Designing a minibinder for an actinomycete diamine N-acetyltransferase

The target is a diamine N-acetyltransferase from Actinomycetes, possibly one domain of a larger protein. Its sequence: MGSPAVHLREITDDNREAVRALRVRRDQKQFVASVSKSLKEAAKTPEANPWYRAVYRGDEPVGFVMLAWKPPAGPFTGRHFLWRLLVDKRYQRRGIGREALAQVAALVRADGATELLTSYEPGDGEPWPFYRKFGFEPTGEIDDGEIVLRLTFPAG

The binder has 64 residues and starts as: MADFLDLTEEERFEAYLEQYEMLRERAYVEGDEEAARVLRRYRAYARKHNPTFYAFIKEEFGLR

The predicted pose of the binder on its target:
């Protein structure tokens, strides 16, 4: 049996500071924006229709996830795009990122989507091996230097 | 992002190789100039920071 169940919570005044205090490893900072930067970016980009949650394990905030959720215009119009996924360095390598992403994927599928998109900049860190192991595949598209990936949901 | 438990060096290597092969096809078969730039950046990074992978791609595919 692994860690306690992972679940998603809204970010409120009660938990905002604790969620903003989460930090990735030093070698990940150039690939993963902090929670504070992500929340600021979301506030400045309403046209992306940002959607975000804190990731919890039990009563402890341990990560953060943000999507562009079917924006009405722009490059991700009508699509679900994984924009940010981070797990605090103290809690990494425990399957939390995988579980959080699985729960996000389930919500996206329940919203009627056939896929979840993301992208990454090649050459640094481990974003692609993580996404590949989760089940993402390249679409063949390269967007502004980033390789676009797709997680396809089974019919049914 | 690197928060899967038990990502092995083999799994990482296979992922990097798969991506390198895709970029090569896009760059050299399809003539995609952006893919070519990304491929060169990937190769330059590997030369400095992932010498095992760099040695493999040099031997397997040559350097163009």
């Amino acid at each position: 049996m692994g860690s306690p169940a992972v679940h998603l919570r809204e970010i409120t005044d009660d938990n905002r500071e604790a969620v903003r205090a989460l930090r990735v490893r030093r070698d990940q900072k150039q690939f993963v924006a902090s929670v504070s930067k992500s929340l600021k970016e979301a506030a400045k980009t309403p046209e992306a229709n940002p959607w975000y949650r804190a990731v919890y394990r039990g009563d402890e905030p341990v990560g953060f996830v943000m999507l562009a959720w079917k924006p009405p215009a722009g490059p991700f119009t009508g699509r679900h795009f994984l924009w940010r996924l981070l797990v605090d360095k103290r809690y990494q390598r425990r399957g939390i990122g995988r579980e959080a992403l699985a729960q996000v994927a389930a919500l996206v599928r329940a919203d009627g989507a056939t896929e979840l998109l993301t992208s990454y900049e090649p050459g640094d860190g481990e974003p692609w091996p993580f996404y590949r192991k989760f089940g993402f595949e390249p679409t063949g598209e390269i967007d502004d230097g980033e390789i676009v990936l797709r997680l396809t949901f089974p019919a049914g | 992002m690197a928060d899967f438990l038990d990502l092995t060096e083999e799994e990482r290597f296979e992922a990097y190789l798969e991506q390198y092969e895709m970029l090569r096809e896009r760059a050299y078969v399809e003539g995609d100039e952006e893919a070519a730039r990304v491929l060169r950046r990937y190769r330059a990074y590997a030369r400095k920071h992932n010498p095992t992978f760099y040695a493999f791609i040099k031997e397997e595919f040559g350097l163009r």

The site spans a target helix around Trp128 to Lys133, strand residues such as Tyr120 and Ile147, and neighboring loops. The structures are computed rather than measured, so every binding effect is a prediction. Each trial mutates the running best, initially the starting design. Mutations always refer to the binder.

True or false: the Asp6Glu, Glu11Gln variant is predicted to bind less tightly than the running best? True, and its placement becomes uncertain. The binder's loop residue Asp6 has no steady contact, while Glu11, on its first helix, forms a salt bridge with target Lys133. Neutral glutamine cannot keep that charge pairing, a plausible cause, though neither mutation is tested alone.

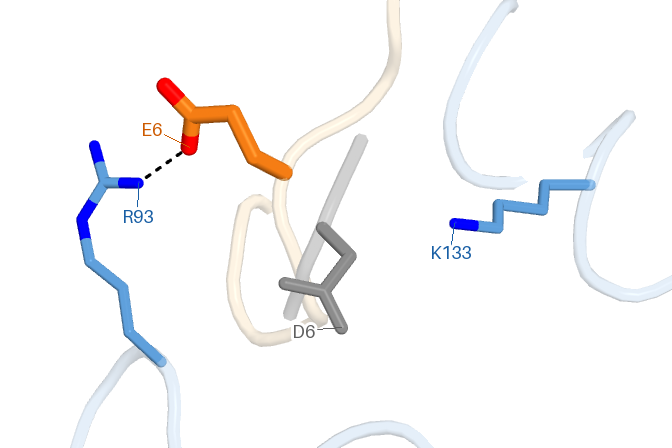
Asp6Glu near target Arg93 and Lys133, with the old side chain gray, the new one orange and target residues blue. These views use one predicted model apiece and draw its polar contacts as dashes; the text follows the consensus of the predictions, so the two can differ.

Does the Glu11Arg, Arg41Ser variant lose predicted affinity? Yes, a great deal, and no reliable pose emerges. Arginine brings a positive charge toward target Lys133. On the binder's second helix, serine replaces an arginine that pairs with target Glu121 and hydrogen bonds to the backbone of Gly145. Losing both salt bridges may explain the drop.

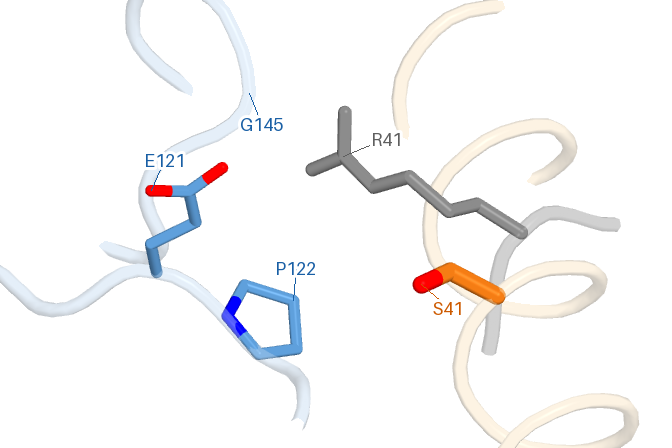
Arg41Ser with target Glu121, Pro122 and Gly145.

What is the predicted binding consequence of Arg12Tyr? Decline. Arg12, on the binder's first helix, forms a salt bridge with target Glu126. Tyrosine is uncharged and carries a rigid ring that may fit poorly here, but the variant's pose is too uncertain to tell.

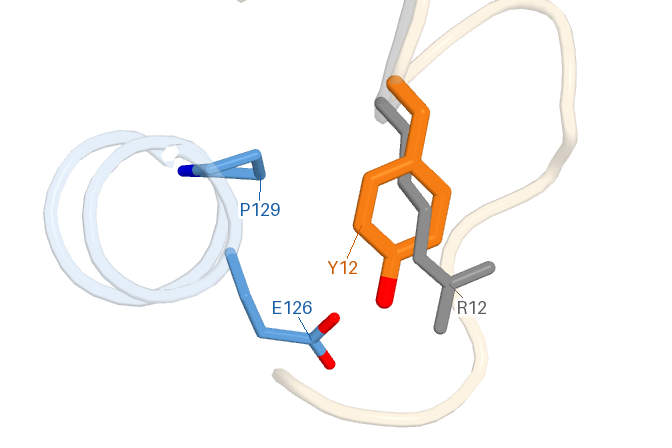
Arg12Tyr with target Glu126 and Pro129.

True or false: Val38Asn is expected to weaken binding? True, and by a wide margin. Val38, on the binder's second helix, rests against target Pro122 and Gly145. The variant finds no dependable pose, perhaps because a polar amide is costly to bury where a small hydrocarbon group fits.

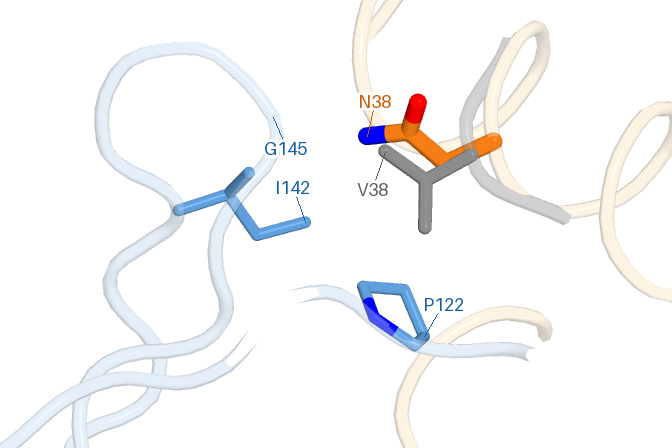
Val38Asn, laid onto the earlier design's pose, with target Pro122, Ile142 and Gly145.

Does Gln19Met lose predicted affinity? No, it gains a great deal and becomes the running best. Gln19, on the binder's first helix, hydrogen bonds to target Tyr120 and lies against Tyr120, Trp128 and Ile147. Methionine gives up the hydrogen bond, keeps all three neighbors and reaches Pro138. A flexible, nonpolar chain apparently suits this hydrophobic patch better than an amide. Elsewhere, binder Tyr16 and Tyr42 gain contacts with target Glu126, and binder Val38 meets target Ile147 as Met22 leaves it.

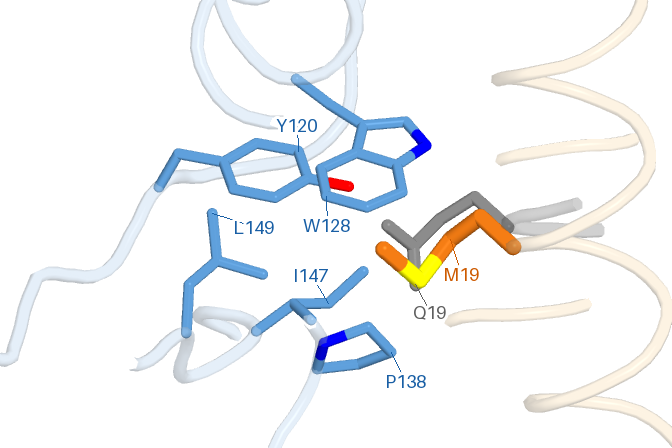
Gln19Met with target Tyr120, Trp128, Pro138, Ile147 and Leu149.

What verdict describes the modelled binding effect of Arg12Lys with Tyr42Trp? Improvement, and both are carried forward. By now binder Arg12 only grazes target Pro129, whereas lysine settles against it. On the binder's second helix, tryptophan keeps Tyr42's contact with target Pro122 but drops its packing and hydrogen bond with Glu126. Binder Tyr45 gains a hydrogen bond to the backbone of target Gly123. Better packing on the prolines may help, but the credit cannot be divided.

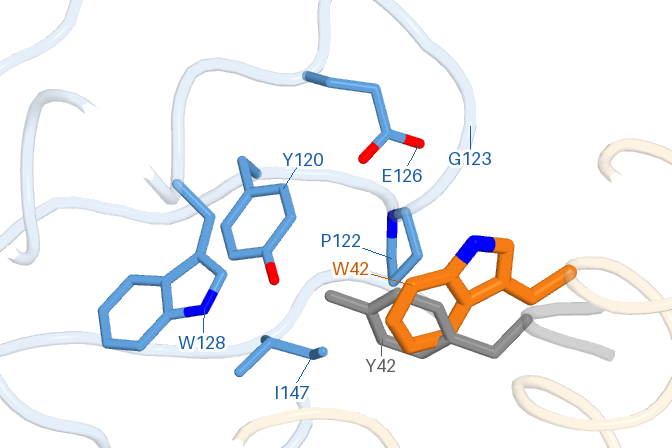
Tyr42Trp with target Tyr120, Pro122, Gly123, Glu126, Trp128 and Ile147.

True or false: Leu7Val is predicted to bind less tightly than the running best? False; binding is roughly equal, and the mutation is not adopted. Leu7, in the loop before the binder's first helix, touches target Pro129, Phe130 and Lys133. The shorter valine reaches only Pro129, suggesting the other contacts add little.

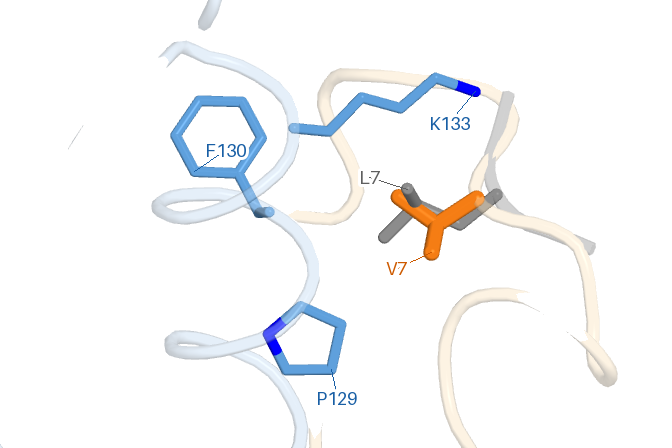
Leu7Val with target Pro129, Phe130 and Lys133.

Does the Glu11Arg, Met19Ser, Val38Ile variant lose computed affinity? Yes, heavily, leaving no trustworthy pose. Arginine removes the salt bridge to target Lys133, and serine is probably too small and polar for the patch around Trp128. Isoleucine adds bulk where valine meets target Pro122, Ile142 and Gly145. Any of these could contribute.

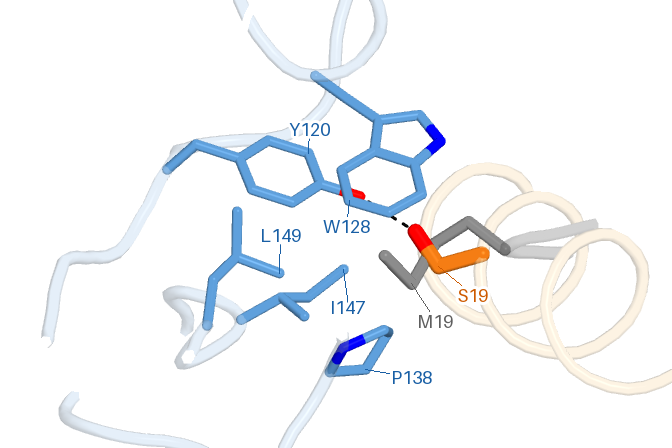
Met19Ser with target Tyr120, Trp128, Pro138, Ile147 and Leu149.

What predicted effect does Asn50Asp have on binding? None, so the running best stands. Asn50, in a binder loop, has no steady contact. Aspartate touches target Asp124, placing two negative charges close together. The contact and the repulsion may offset each other, or both may be minor.

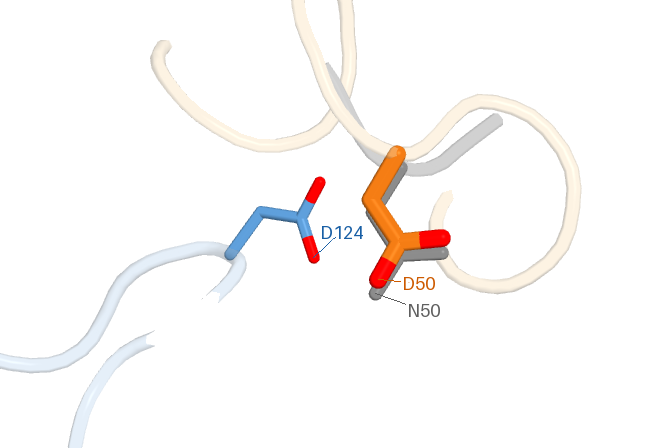
Asn50Asp with target Asp124.

True or false: Leu7Val with Glu59Arg is expected to weaken binding? False; it stays about level, and the pair is set aside. Valine touches target Pro129 and Phe130 but loses Lys133. Position 59, on the binder's third helix, makes no lasting target contact with either charge, which probably explains why the reversal is tolerated.

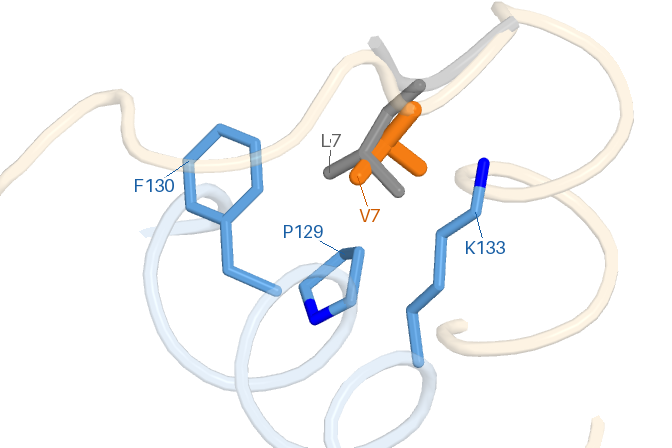
Leu7Val with target Pro129, Phe130 and Lys133.

Does the Leu7Val, Arg64Glu variant lose predicted affinity? No, affinity is roughly preserved, and the running best is unchanged. Valine keeps only target Pro129, and the binder's last residue stays free of steady contact. Binder Tyr45 moves its hydrogen bond from the backbone of target Gly123 to that of Asp124, with no evident benefit.

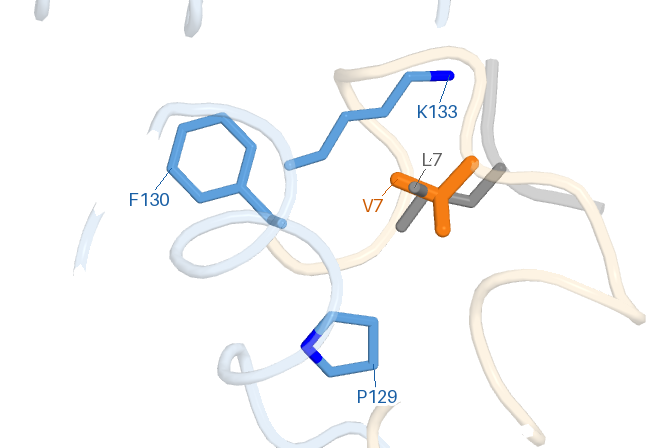
Leu7Val with target Pro129, Phe130 and Lys133.

Which word sums up the modelled binding effect of Glu14Pro, Ala15Ile and Met19Arg? Decline, a steep one, with no settled pose. Binder Glu14 only brushes target Arg132, but proline can disrupt the first helix. Ala15 sits against target Trp128 and Pro129, its backbone hydrogen bonded to Trp128, so isoleucine may crowd them. Arginine puts a charge into methionine's hydrophobic patch. The trial cannot separate these possibilities.

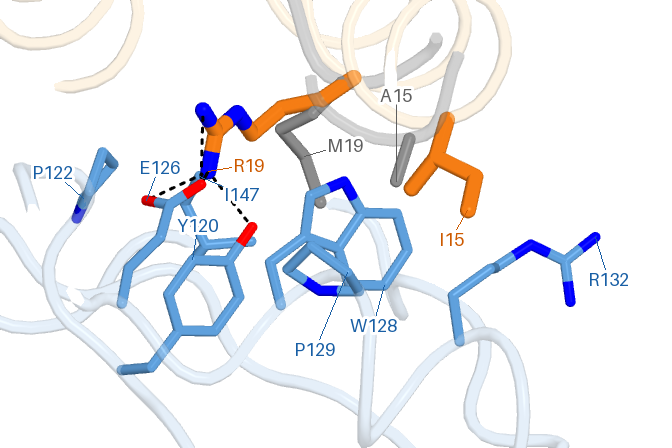
Met19Arg and Ala15Ile with target Tyr120, Trp128, Pro129, Arg132 and Ile147.

True or false: Glu34Phe is predicted to bind less tightly than the running best? True. Glu34, on the binder's second helix, lies against target Ile142 and hydrogen bonds to the backbone of Asp144 and Gly145. Phenylalanine keeps the Ile142 contact but loses both bonds, so this target loop seems to want a polar partner.

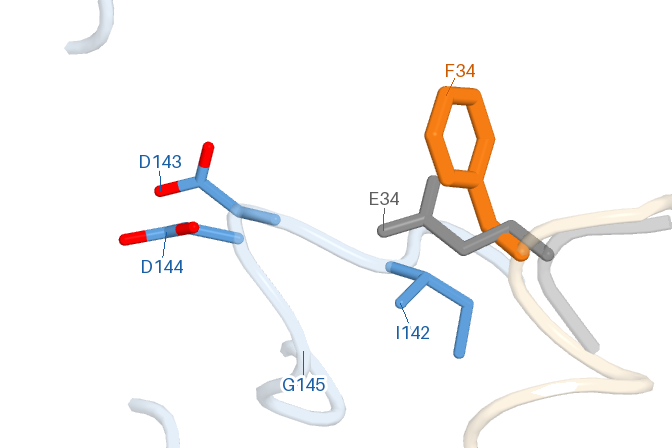
Glu34Phe with target Ile142, Asp143, Asp144 and Gly145.

Does Phe4Arg lose computed affinity? Yes. In the running best, Phe4 reaches from the binder's opening loop to target Leu85, Leu86, Val87, Gly97 and Phe130. Arginine abandons them and merely skims Gln28, probably because its charge is unsuited to that nonpolar pocket. Binder Tyr45 also loses its bond to target Gly123.

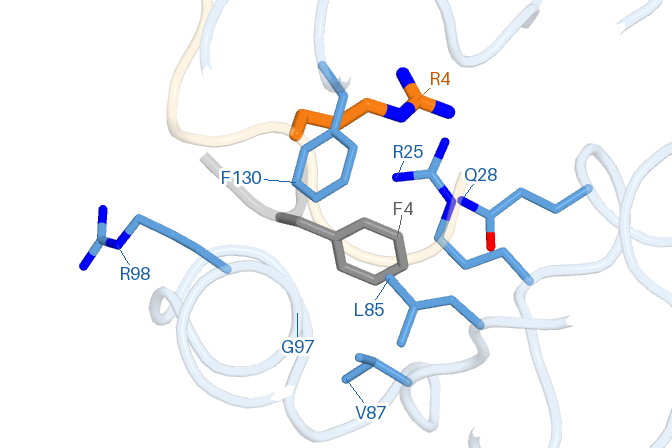
Phe4Arg with target Gln28, Leu85, Val87, Gly97 and Phe130.

What is the expected binding consequence of Tyr16Leu? None, and it is not kept. Tyr16, on the binder's first helix, touches target Glu126 and Pro129, while leucine retains only Pro129. A nonpolar contact with the proline appears to be enough.

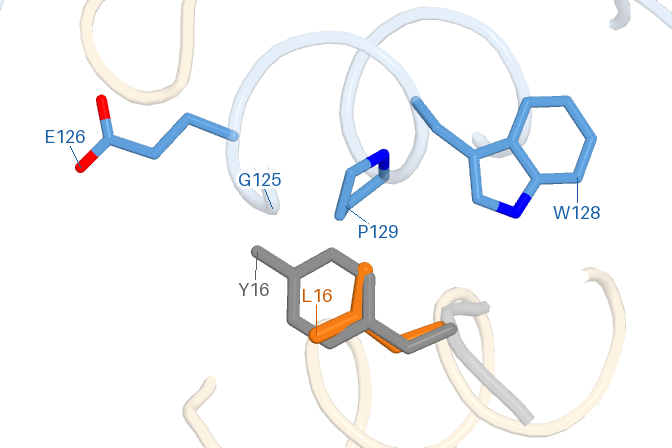
Tyr16Leu with target Glu126, Trp128 and Pro129.

True or false: Glu11Lys, Arg26Leu and Arg41Glu together are predicted to weaken binding? True, severely, and the pose becomes unreliable. The two charge reversals replace salt bridges to target Lys133 and Glu121 with likely repulsion. Leucine cannot make the hydrogen bond that Arg26, on the binder's first helix, gives to the backbone of target Gly140. Their separate costs are unknown.

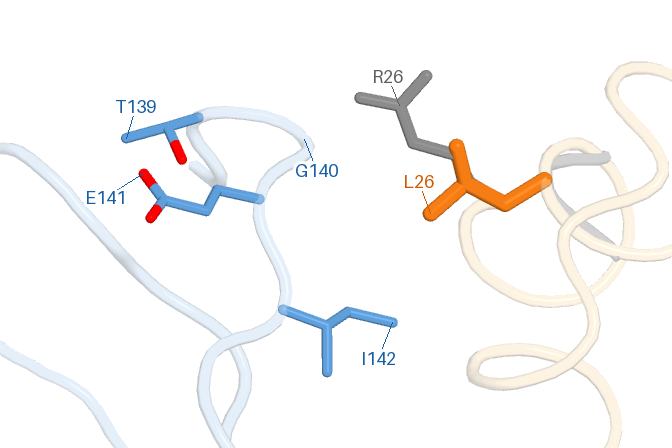
Arg26Leu, laid onto the earlier design's pose, with target Thr139, Gly140, Glu141 and Ile142.

Does the Glu18Leu, Ala35Leu, Tyr45Trp variant lose predicted affinity? Yes, by a large amount. Leu18, on the binder's first helix, still touches target Arg132 but loses glutamate's salt bridge. On the second helix, Leu35 presses on target Ile142, which alanine hardly reaches, and Trp45 keeps tyrosine's contacts with Gly123. Binder Glu34 and Val38 both lose hold of target Gly145. Added bulk may displace that loop, though the contacts do not clearly explain so large a drop.

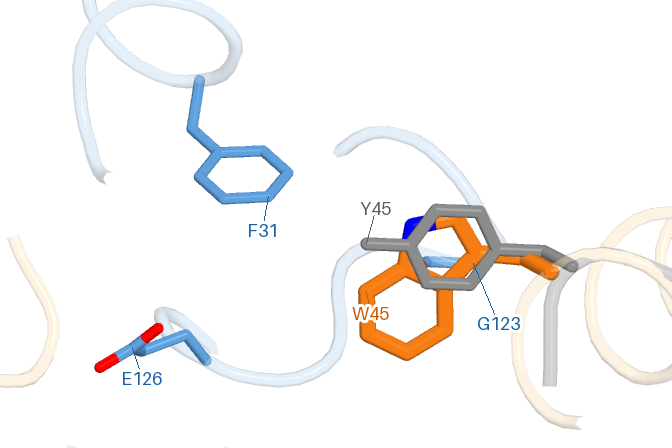
Tyr45Trp with target Phe31, Gly123 and Glu126.

What verdict describes the modelled binding effect of Leu7Val, Glu18Ile and Ala46Leu? Improvement, and all three are kept. Valine holds only target Pro129. Ile18 trades the salt bridge with target Arg132 for a nonpolar contact with Pro138, while position 46, on the binder's second helix, has no steady contact before or after. Binder Asp3, Ala15 and Tyr16 gain contacts with target Gln92, Arg132 and Trp128, respectively. Leu7Val alone changes little, so the other mutations or the combination probably account for the gain.

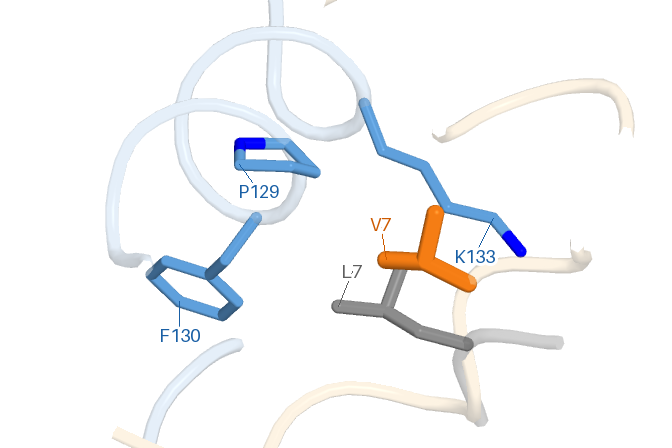
Leu7Val with target Pro129, Phe130 and Lys133.

That design is the overall best, predicted to bind far more tightly than the start and with a confidently modelled interface. It carries Leu7Val, Arg12Lys, Glu18Ile, Gln19Met, Tyr42Trp and Ala46Leu: MADFLDVTEEEKFEAYLIMYEMLRERAYVEGDEEAARVLRRWRAYLRKHNPTFYAFIKEEFGLR

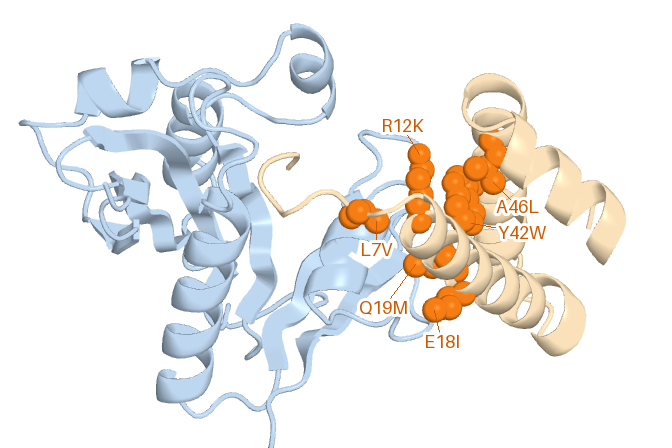
The final complex, with the target pale blue, the binder pale orange and side chains that differ from the start as orange spheres.

What does this target want from a binder? The predictions favor a nonpolar center, most clearly methionine at binder position 19 against target Tyr120, Trp128, Pro138 and Ile147. They also favor phenylalanine at 4 near target Phe130, valine at 38 against Pro122, and a glutamate at 34 that bonds to the backbone of Asp144 and Gly145.

On evidence from combined mutations, they favor keeping binder Ala15 small and retaining Glu11, Arg26 and Arg41 opposite target Lys133, Gly140 and Glu121. Lys12, Ile18 and Trp42, each against a target proline, belong to favored combinations but are untested alone. Binder positions 7, 16, 50, 59 and 64 tolerate the replacements tried.

The predictions argue against polar or charged side chains at binder positions 4, 19 and 38, against tyrosine at 12 or phenylalanine at 34, and against reversing the charges at 11 and 41.